# Designing a nanobody against D-aminoacyl-tRNA deacylase

The target is D-aminoacyl-tRNA deacylase from Kickxellaceae, possibly a single domain of it.

Target sequence: MRVVLQRVLQASVTVGDNVVGAIGPGVCLLVGISRDDTPEDMEYMAKKVLGIRVFESSDKGNNMWAKGVQDMGLEILCVSQFTLYAKTTKGSKPDFHEAMKSGESRQYFDSFVQRLGQLYDPAKVATGEFGAMMKVGLVNDGPVTLQLDSRKFAYAERDPAVSAVAVAKDQRRQGFGQKRSQASGGLQQSSEEHSSTCTLTAKIE

Starting nanobody, numbered sequentially along the chain: QVQLQESGGGLVQPGGSLRLSCAASGTTFSHHRMGWYRQAPGKERELVASIHGKGFTYYAESVEGRFTISRDNVKNTLYLQMNSLKPEDTAMYYCRDFISRSWGQGTQVTVSS

Predicted starting complex, target first:
């Protein structure tokens, strides 16, 4: 499970013309779910994002990394972002076969949001709309941007035959073929369709 | 301006049921996360249940399995069905719009023998 955490002054998610999630000061989480993720990955990440020290203490001492979002009593915005599992080392075309399928990942995403609320405060945890075209607006405070991974970026090497079957099945079931992800082009200005997540990925890099 | 009006509170015996309603005006209700809070005398206001525009729900542990949140986007009305009520459920119940951060004025629920 991967999370890109940004410290924000404010953040919101808009679908069409409607705001569906909004926070003031706190953290915005871009959440990617691997096809091999388990409830243990979700639990680890929920505790990690609540405890990661990205806020300064009100005390003297110039410690910019003193308190987590929970210690500060601040808000959290969760946005689903499967593109965090993009493989980009083999040519210019991203490969998403490591990402969990959309139906399955929705349940994991909803469980992650719910677990954050249980460990912290459900009133302070907002979301986007899973699977929708989302406009994600934020004011990064710092900036501060962290990459978190429940497996510490250590993944087992895959059998090529298993990977080929998984990619073919994933493309057929999700329908995410390259045609639907053309709007991944925050990198391709002429092809901006419905992937605000690609724009955020570019900002993270 | 968002306006929220709660109704359906009252006096009920332990084990009884009540249905709370919250009529919303001045907003596009269907896309907003909505919730019910409660405040007992001498306690802080707590979130009881919430529902997102896509029907994703949250329940506090103390009410899970007994309370059901729902919405009617045609009538712009939020509901809380409360079953198997306990004396501990006695509180003022408030409707909230999480996007506008608006509150209703509350409706009293009293569970007493």
């Amino acid at each position: 499970m991967r999370v890109v955490l940004q410290r924000v002054l404010q953040a919101s998610v808009t679908v069409g013309d409607n705001v569906v999630g909004a926070i003031g000061p706190g953290v915005c989480l871009l959440v990617g779910i691997s096809r091999d993720d388990t409830p243990e990955d979700m639990e680890y990440m929920a505790k990690k994002v609540l405890g990661i020290r990205v806020f300064e203490s009100s005390d003297k001492g110039n410690n910019m990394w003193a308190k987590g979002v929970q210690d500060m009593g601040l808000e959290i915005l969760c946005v689903s972002q499967f593109t965090l599992y993009a493989k980009t080392t083999k040519g210019s075309k991203p490969d998403f076969h490591e990402a969990m399928k959309s139906g399955e990942s929705r349940q994991y995403f909803d469980s992650f949001v719910q677990r954050l609320g249980q460990l912290y405060d459900p009133a302070k945890v907002a979301t986007g709309e899973f699977g929708a075209m989302m406009k994600v607006g934020l004011v990064n405070d710092g900036p501060v941007t962290l990459q978190l991974d429940s497996r510490k970026f250590a993944y087992a090497e895959r059998d090529p035959a298993v990977s080929a079957v998984a990619v073919a099945k994933d493309q057929r079931r999700q329908g995410f073929g390259q045609k639907r992800s053309q709007a991944s082009g925050g990198l391709q200005q002429s092809s901006e369709e419905h992937s605000s997540t690609c724009t955020l990925t570019a900002k993270i890099e | 301006q968002v306006q929220l009006q709660e109704s359906g509170g009252g006096l009920v015996q332990p084990g009884g049921s009540l249905r709370l309603s919250c009529a919303a005006s001045g907003t596009t209700f269907s896309h907003h996360r909505m919730g019910w809070y409660r405040q007992a005398p001498g306690k802080e206001r707590e979130l009881v249940a919430s529902i997102h525009g896509k029907g994703f729900t949250y329940y506090a542990e103390s009410v899970e399995g007994r309370f059901t949140i729902s919405r009617d986007n045609v009538k712009n009305t939020l509901y809380l069905q409360m079953n198997s009520l306990k004396p501990e459920d006695t509180a003022m119940y408030y409707c909230r719009d999480f996007i506008s951060r608006s509150w209703g004025q509350g409706t009293q629920v009293t569970v007493s023998s």

Every structure and binding outcome here comes from computation, and none has been measured.

## Step 1: T28S + H52Q

What happens when the starting binder receives T28S in CDR1 and H52Q in CDR2? The pair is strongly favored by the calculation and becomes the template, the design that the next changes build on.

H52 only grazes the target's T127, whereas Q52 hydrogen-bonds to the backbone of V20 and T127. Glutamine's flexible amide may reach these strand residues more easily than a ring does. S28 turns a faint contact with the target's N18 into a hydrogen bond, while the binder's K54 stops resting against E129. Either change could account for the gain.

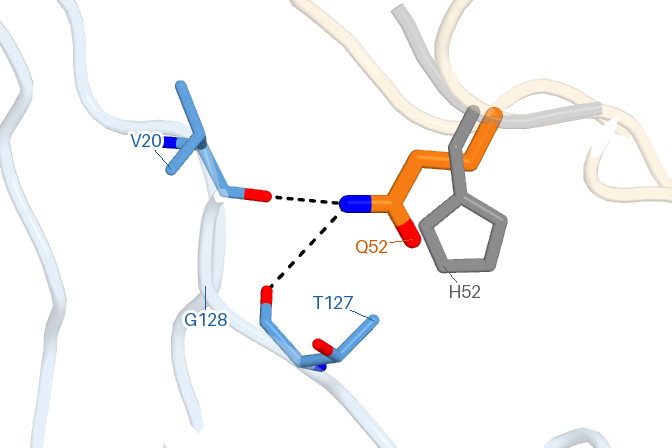
H52Q is shown with the old side chain in gray, the new one in orange, and target residues V20, T127 and G128 in blue. The close-ups each come from a single predicted structure, whose polar contacts are dashed; the text goes by what most predictions agree on, which may be fewer bonds.

## Step 2: R33K + F56L + Y58F

How does the template respond to R33K in CDR1 with F56L + Y58F in CDR2? The predicted effect is positive, and all three are carried forward.

K33 keeps arginine's hydrogen bonds to the target backbone at P122 and V125 and adds A123, plausibly because a compact ammonium group fits among the carbonyls. L56 still lies against helix residues D110 and V113 but leaves Q114, and F58 covers P122 as tyrosine did. The binder's Q52 trades its bond to V20 for one to V125 and settles against A126 and T127, while S28 loses its bond to N18.

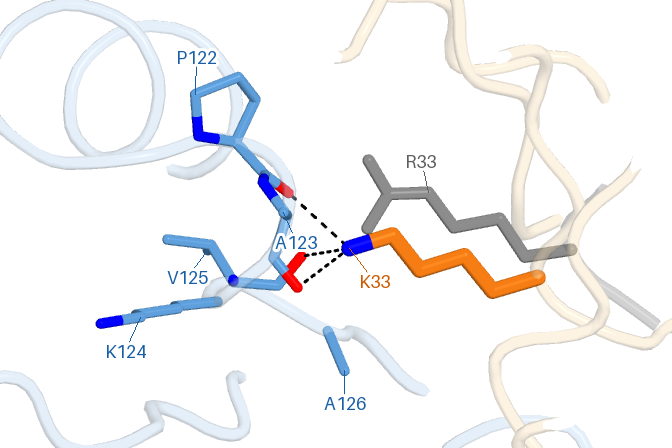
R33K is shown with target residues P122 through A126.

## Step 3: H32N + R101S

What do H32N in CDR1 and R101S in CDR3 do together? The variant comes out behind in the prediction, so the template stays.

Like histidine, N32 only brushes the target, near V19 and V20. S101 is short and neutral, and arginine's salt bridge to the target's E75 disappears. That is the likelier cost, despite a new hydrogen bond from the binder's H31 to E129.

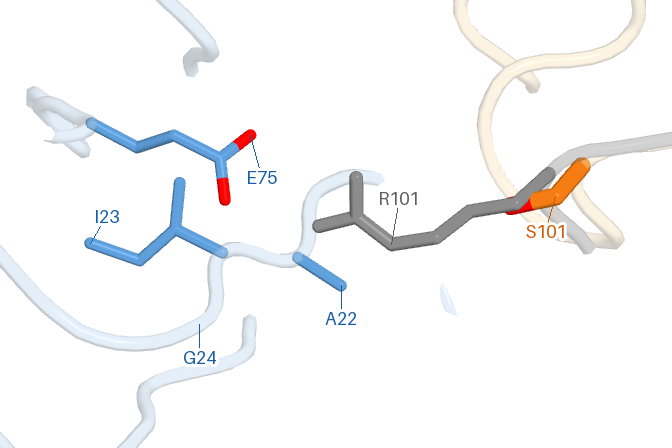
R101S is shown with target residues A22, I23, G24 and E75.

## Step 4: F58L

What is the effect of F58L alone in CDR2? It brings a large predicted loss and is dropped.

L58 retains contact with the target's P122, and both it and the binder's L56 now reach Q114, so the contacts do not explain the loss. Aromatic faces stack well against proline, and a branched side chain may be a poor substitute here.

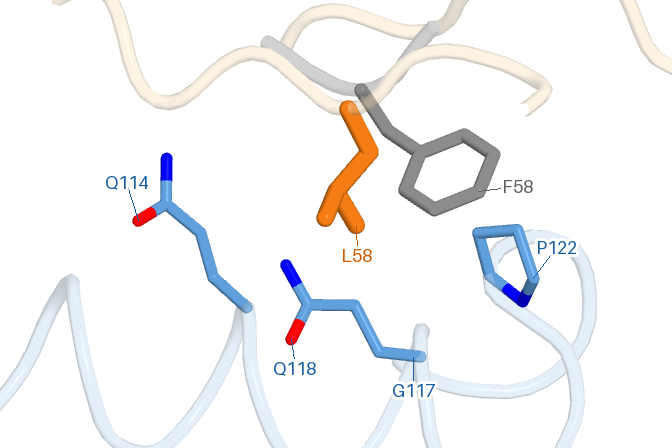
F58L is shown with target residues Q114, G117, Q118 and P122.

## Step 5: F98M

How does F98M in CDR3 fare? It is computed to be strongly unfavorable, leaving the template unchanged.

Both side chains sit against the target's A123. Elsewhere, the binder's Q52 loses V125 and A126 while regaining V20, K54 lifts off E129, S28 bonds to N18 again, and L56 reaches Q114. The rigid ring may help seat the binder in a way that flexible methionine cannot.

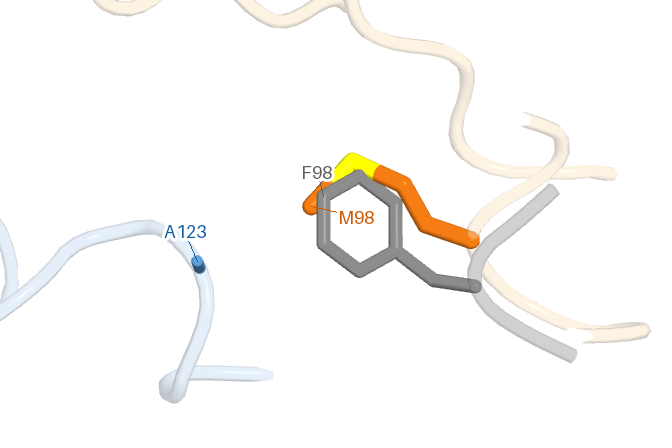
F98M is shown with target residue A123.

## Step 6: G53D + K54R + R101A

What follows from G53D + K54R in CDR2 combined with R101A? The set is heavily disfavored by the calculation and is not kept.

G53 lightly contacts the target's T127 and G128, and aspartate there puts a negative charge near E129. R54 loses lysine's packing and salt bridge with E129 but remains near the positive R106. A101 cannot pair with E75, and the binder's Q52 loses its hold on A126 and T127. Poorer charge matching is a plausible cause, though the changes cannot be separated.

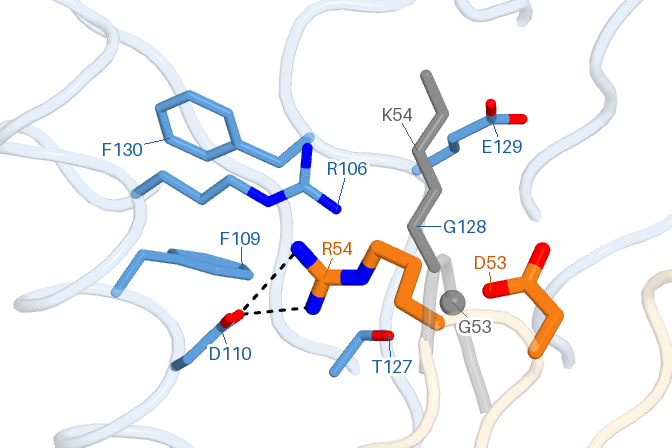
K54R and G53D are shown with target residues R106, F109, D110 and T127 through F130.

## Step 7: L56F + F98N + R101I

Where does L56F + F98N + R101I leave the design? It comes out far behind in the prediction, and the template stands.

The model cannot place this binder reliably, so its contacts are unknown. Phenylalanine at 56 was accommodated in earlier designs, which points toward the CDR3 changes: they remove the ring beside the target's A123 and the charge facing E75.

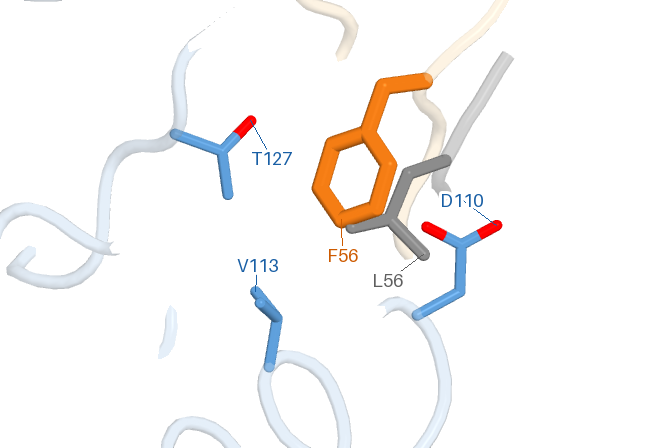
L56F is shown with target residues D110, V113 and T127.

## Step 8: H32R + K54R

What comes of placing arginine in both CDR1 and CDR2 with H32R + K54R? The predicted effect is roughly neutral, so the template is retained.

Where histidine only skims the target's V19, R32 hydrogen-bonds to its backbone. R54 keeps the E129 salt bridge and adds packing against R106 and hydrogen bonds with R106 and F130, although it remains near a like charge. The binder's H31 moves from N18 to E129, and K33 forms a main-chain bond with V20. These extra contacts bring no clear benefit, but they suggest that K54R was not the main problem in step 6.

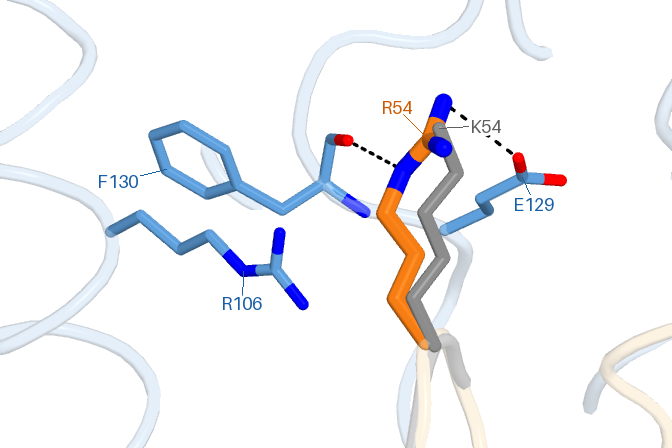
K54R is shown with target residues R106, E129 and F130.

## Step 9: S30R + H32R + I99V

How does H32R fare alongside S30R in CDR1 and I99V in CDR3? The result is a predicted gain, and this variant becomes the template.

S30 has no lasting target contact, whereas R30 hydrogen-bonds to N18 through its own backbone. R32 again bonds to the backbone of V19 and now also leans on V20. The smaller V99 keeps V19 and G21 but gives up A22. The shifts of the binder's H31 and K33 from step 8 recur, while K54 loses its E129 salt bridge. A closer fit along this target strand may explain the gain, but no single change can be credited.

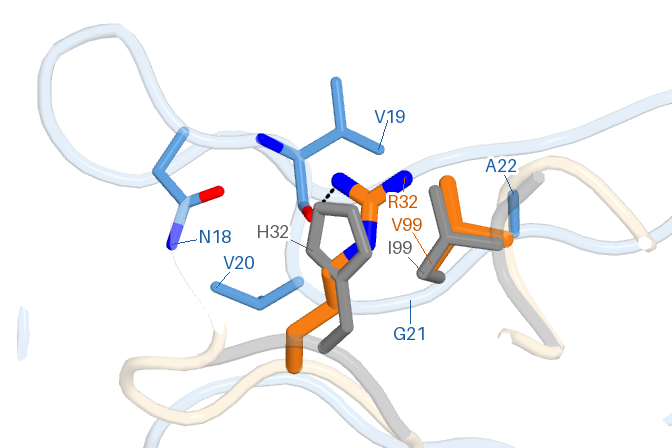
I99V and H32R are shown with target residues N18 through A22.

## Step 10: R30Q + H31W + V99Y

What does the calculation make of R30Q + H31W + V99Y? The combination is computed to be unfavorable and is set aside.

Q30 preserves the backbone bond to the target's N18. W31 rests on V20, giving up histidine's hydrogen bond and packing with E129, and Y99 keeps V19 but exchanges G21 for A22. The binder's K54 regains its E129 salt bridge while losing contacts with R106 and F130. The larger rings may suit this strand surface poorly.

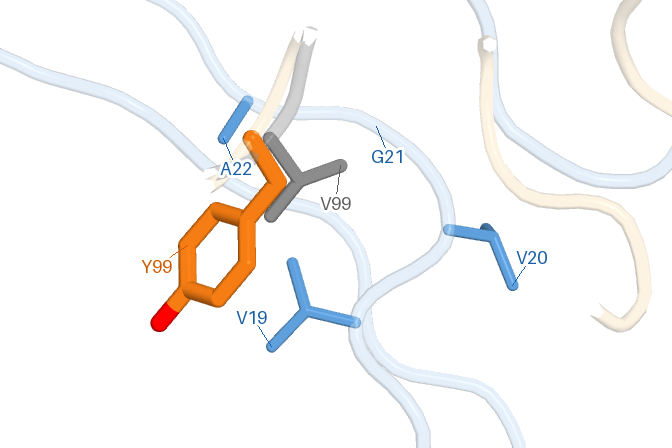
V99Y is shown with target residues V19 through A22.

## Step 11: F98G + R101K

What happens to CDR3 under F98G + R101K? The predicted effect is negative, and neither change is carried forward.

K101 maintains the salt bridge with the target's E75. G98 has no side chain to cover A123 and only grazes A22, although the binder's V99 picks up V20. The missing ring is the likelier cause, in line with step 5.

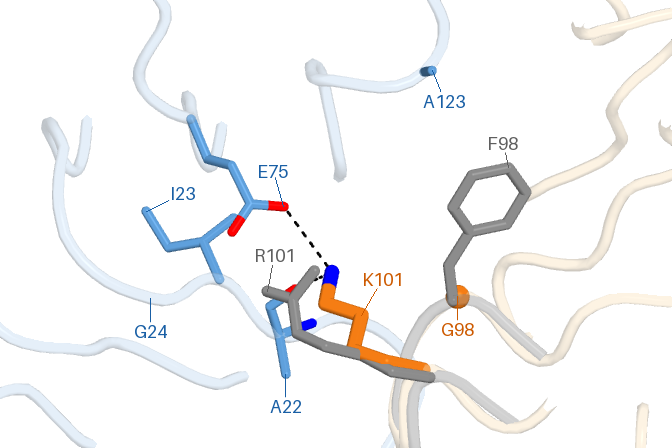
R101K and F98G are shown with target residues A22, I23, G24, E75 and A123.

## Step 12: K54Y + V99I + R101V

How does K54Y + V99I + R101V compare with the template? It is strongly disfavored by the calculation and is discarded.

Y54 abandons lysine's contacts with the target's R106, E129 and F130, instead bonding to D110 and lying against D110 and T127. I99 touches V19 and G21 as valine does, while V101 leaves E75 unpaired. The binder shifts, and its R30 and R32 lose their contacts with N18, V19 and V20. Removing positive charges from both loops may undo the seating.

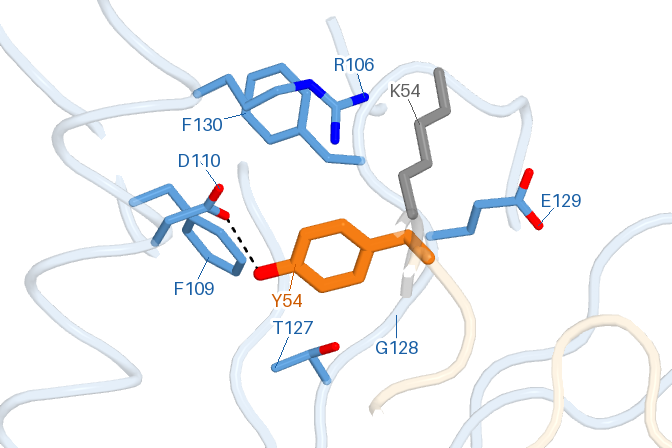
K54Y is shown with target residues R106, F109, D110 and T127 through F130.

## Step 13: Q52R + F98Y + R101Y

What results from Q52R + F98Y + R101Y? The outcome is a large predicted loss, so the template holds.

No dependable binding arrangement emerges. In the template, Q52 fits against the target's V125, A126 and T127, where arginine may be too long. Y98 adds a hydroxyl to the ring that meets A123, and Y101 cannot form a salt bridge with E75. Any of these could contribute.

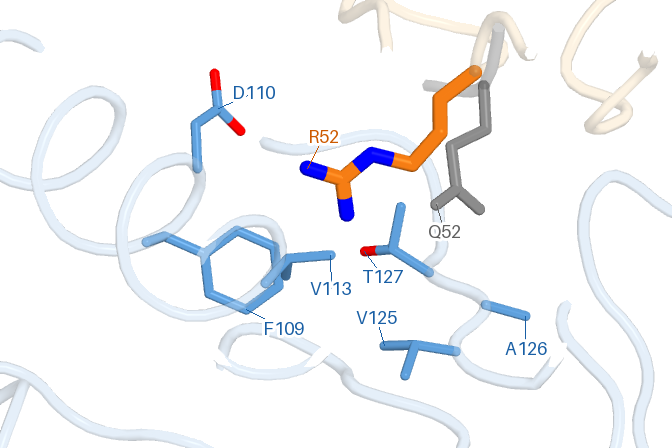
Q52R is shown with target residues F109, D110, V113 and V125 through T127, with the variant laid onto the earlier design's pose.

## Step 14: S28D + R30K + V99F

How does the design respond to S28D + R30K + V99F? The variant falls far behind in the prediction and is not adopted.

Its placement is too uncertain to read contacts. The template's S28 and R30 lie by the target's N18, and V99 meets V19 and G21. As in step 10, an aromatic residue at 99 may crowd the strand, though the CDR1 changes could also be responsible.

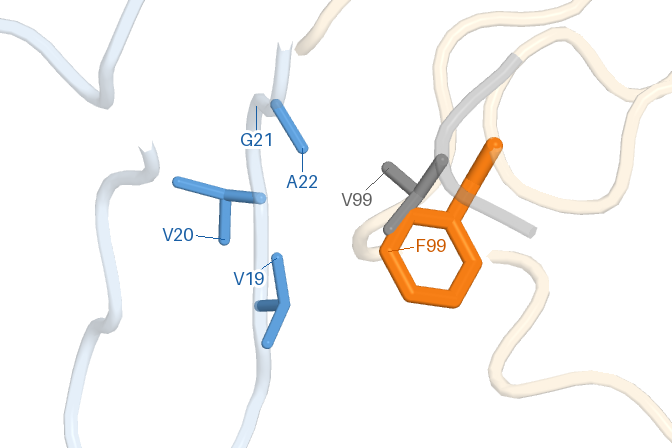
V99F is shown with target residues V19 through A22.

## Step 15: H31S

What does H31S alone do in CDR1? It is computed to be favorable and becomes the template.

S31 keeps histidine's hydrogen bond and packing with the target's E129 and also nestles against V20. The binder shifts, and its R30 gives up the backbone bond to N18 and now forms a salt bridge with E129. A small hydroxyl side chain may let the loop settle between V20 and E129.

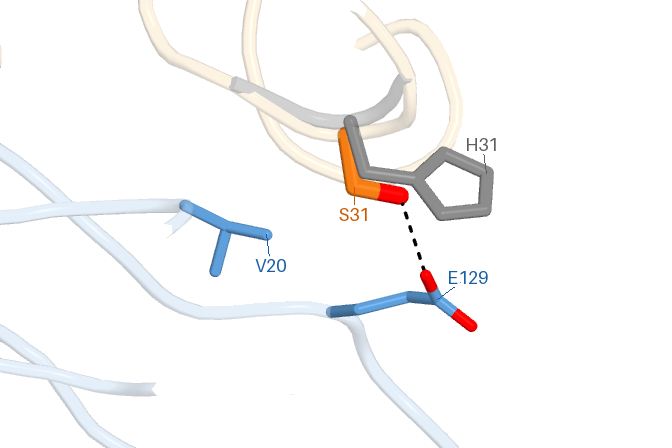
H31S is shown with target residues V20 and E129.

## The resulting design

The step 15 design is the best overall, far ahead of the start in the prediction and with a confidently modelled interface. It carries T28S + S30R + H31S + H32R + R33K + H52Q + F56L + Y58F + I99V.

Final sequence: QVQLQESGGGLVQPGGSLRLSCAASGTSFRSRKMGWYRQAPGKERELVASIQGKGLTFYAESVEGRFTISRDNVKNTLYLQMNSLKPEDTAMYYCRDFVSRSWGQGTQVTVSS

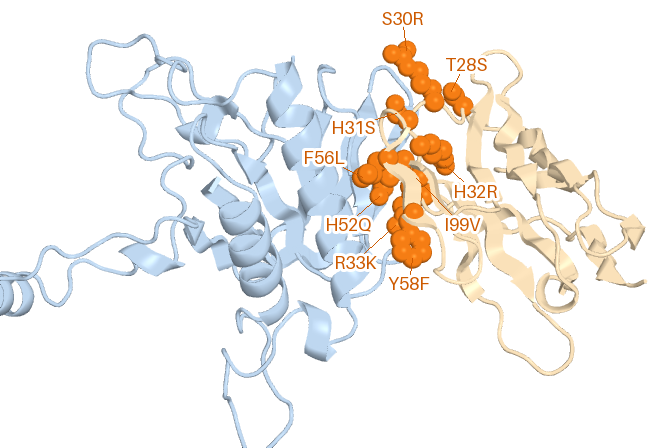
The whole final complex is shown with the target in pale blue, the binder in pale orange, and the side chains that differ from the start as orange spheres.

## What this target wants from a binder

Single changes give the firmest guidance. The predictions favor phenylalanine at binder positions 58 and 98, against the target's P122 and A123, and small, polar serine at 31, between V20 and E129.

Combined changes suggest the rest. The predictions favor hydrogen-bonding side chains facing exposed target backbone: R32 at V19, K33 at P122, A123 and V125, and Q52 at V125 and T127. They also favor positive residues at 30 and 54 near E129, and at 101 opposite E75. Modest aliphatic side chains suit 56, against D110 and V113, and 99, against V19 and G21.

The calculations argue most directly against replacing the ring at 58 with leucine or the ring at 98 with methionine. More tentatively, they disfavor a neutral residue at 101, an acid at 53, tyrosine at 54, and bulkier residues at 31, 52 or 99. Extra contacts alone do not guarantee a predicted gain.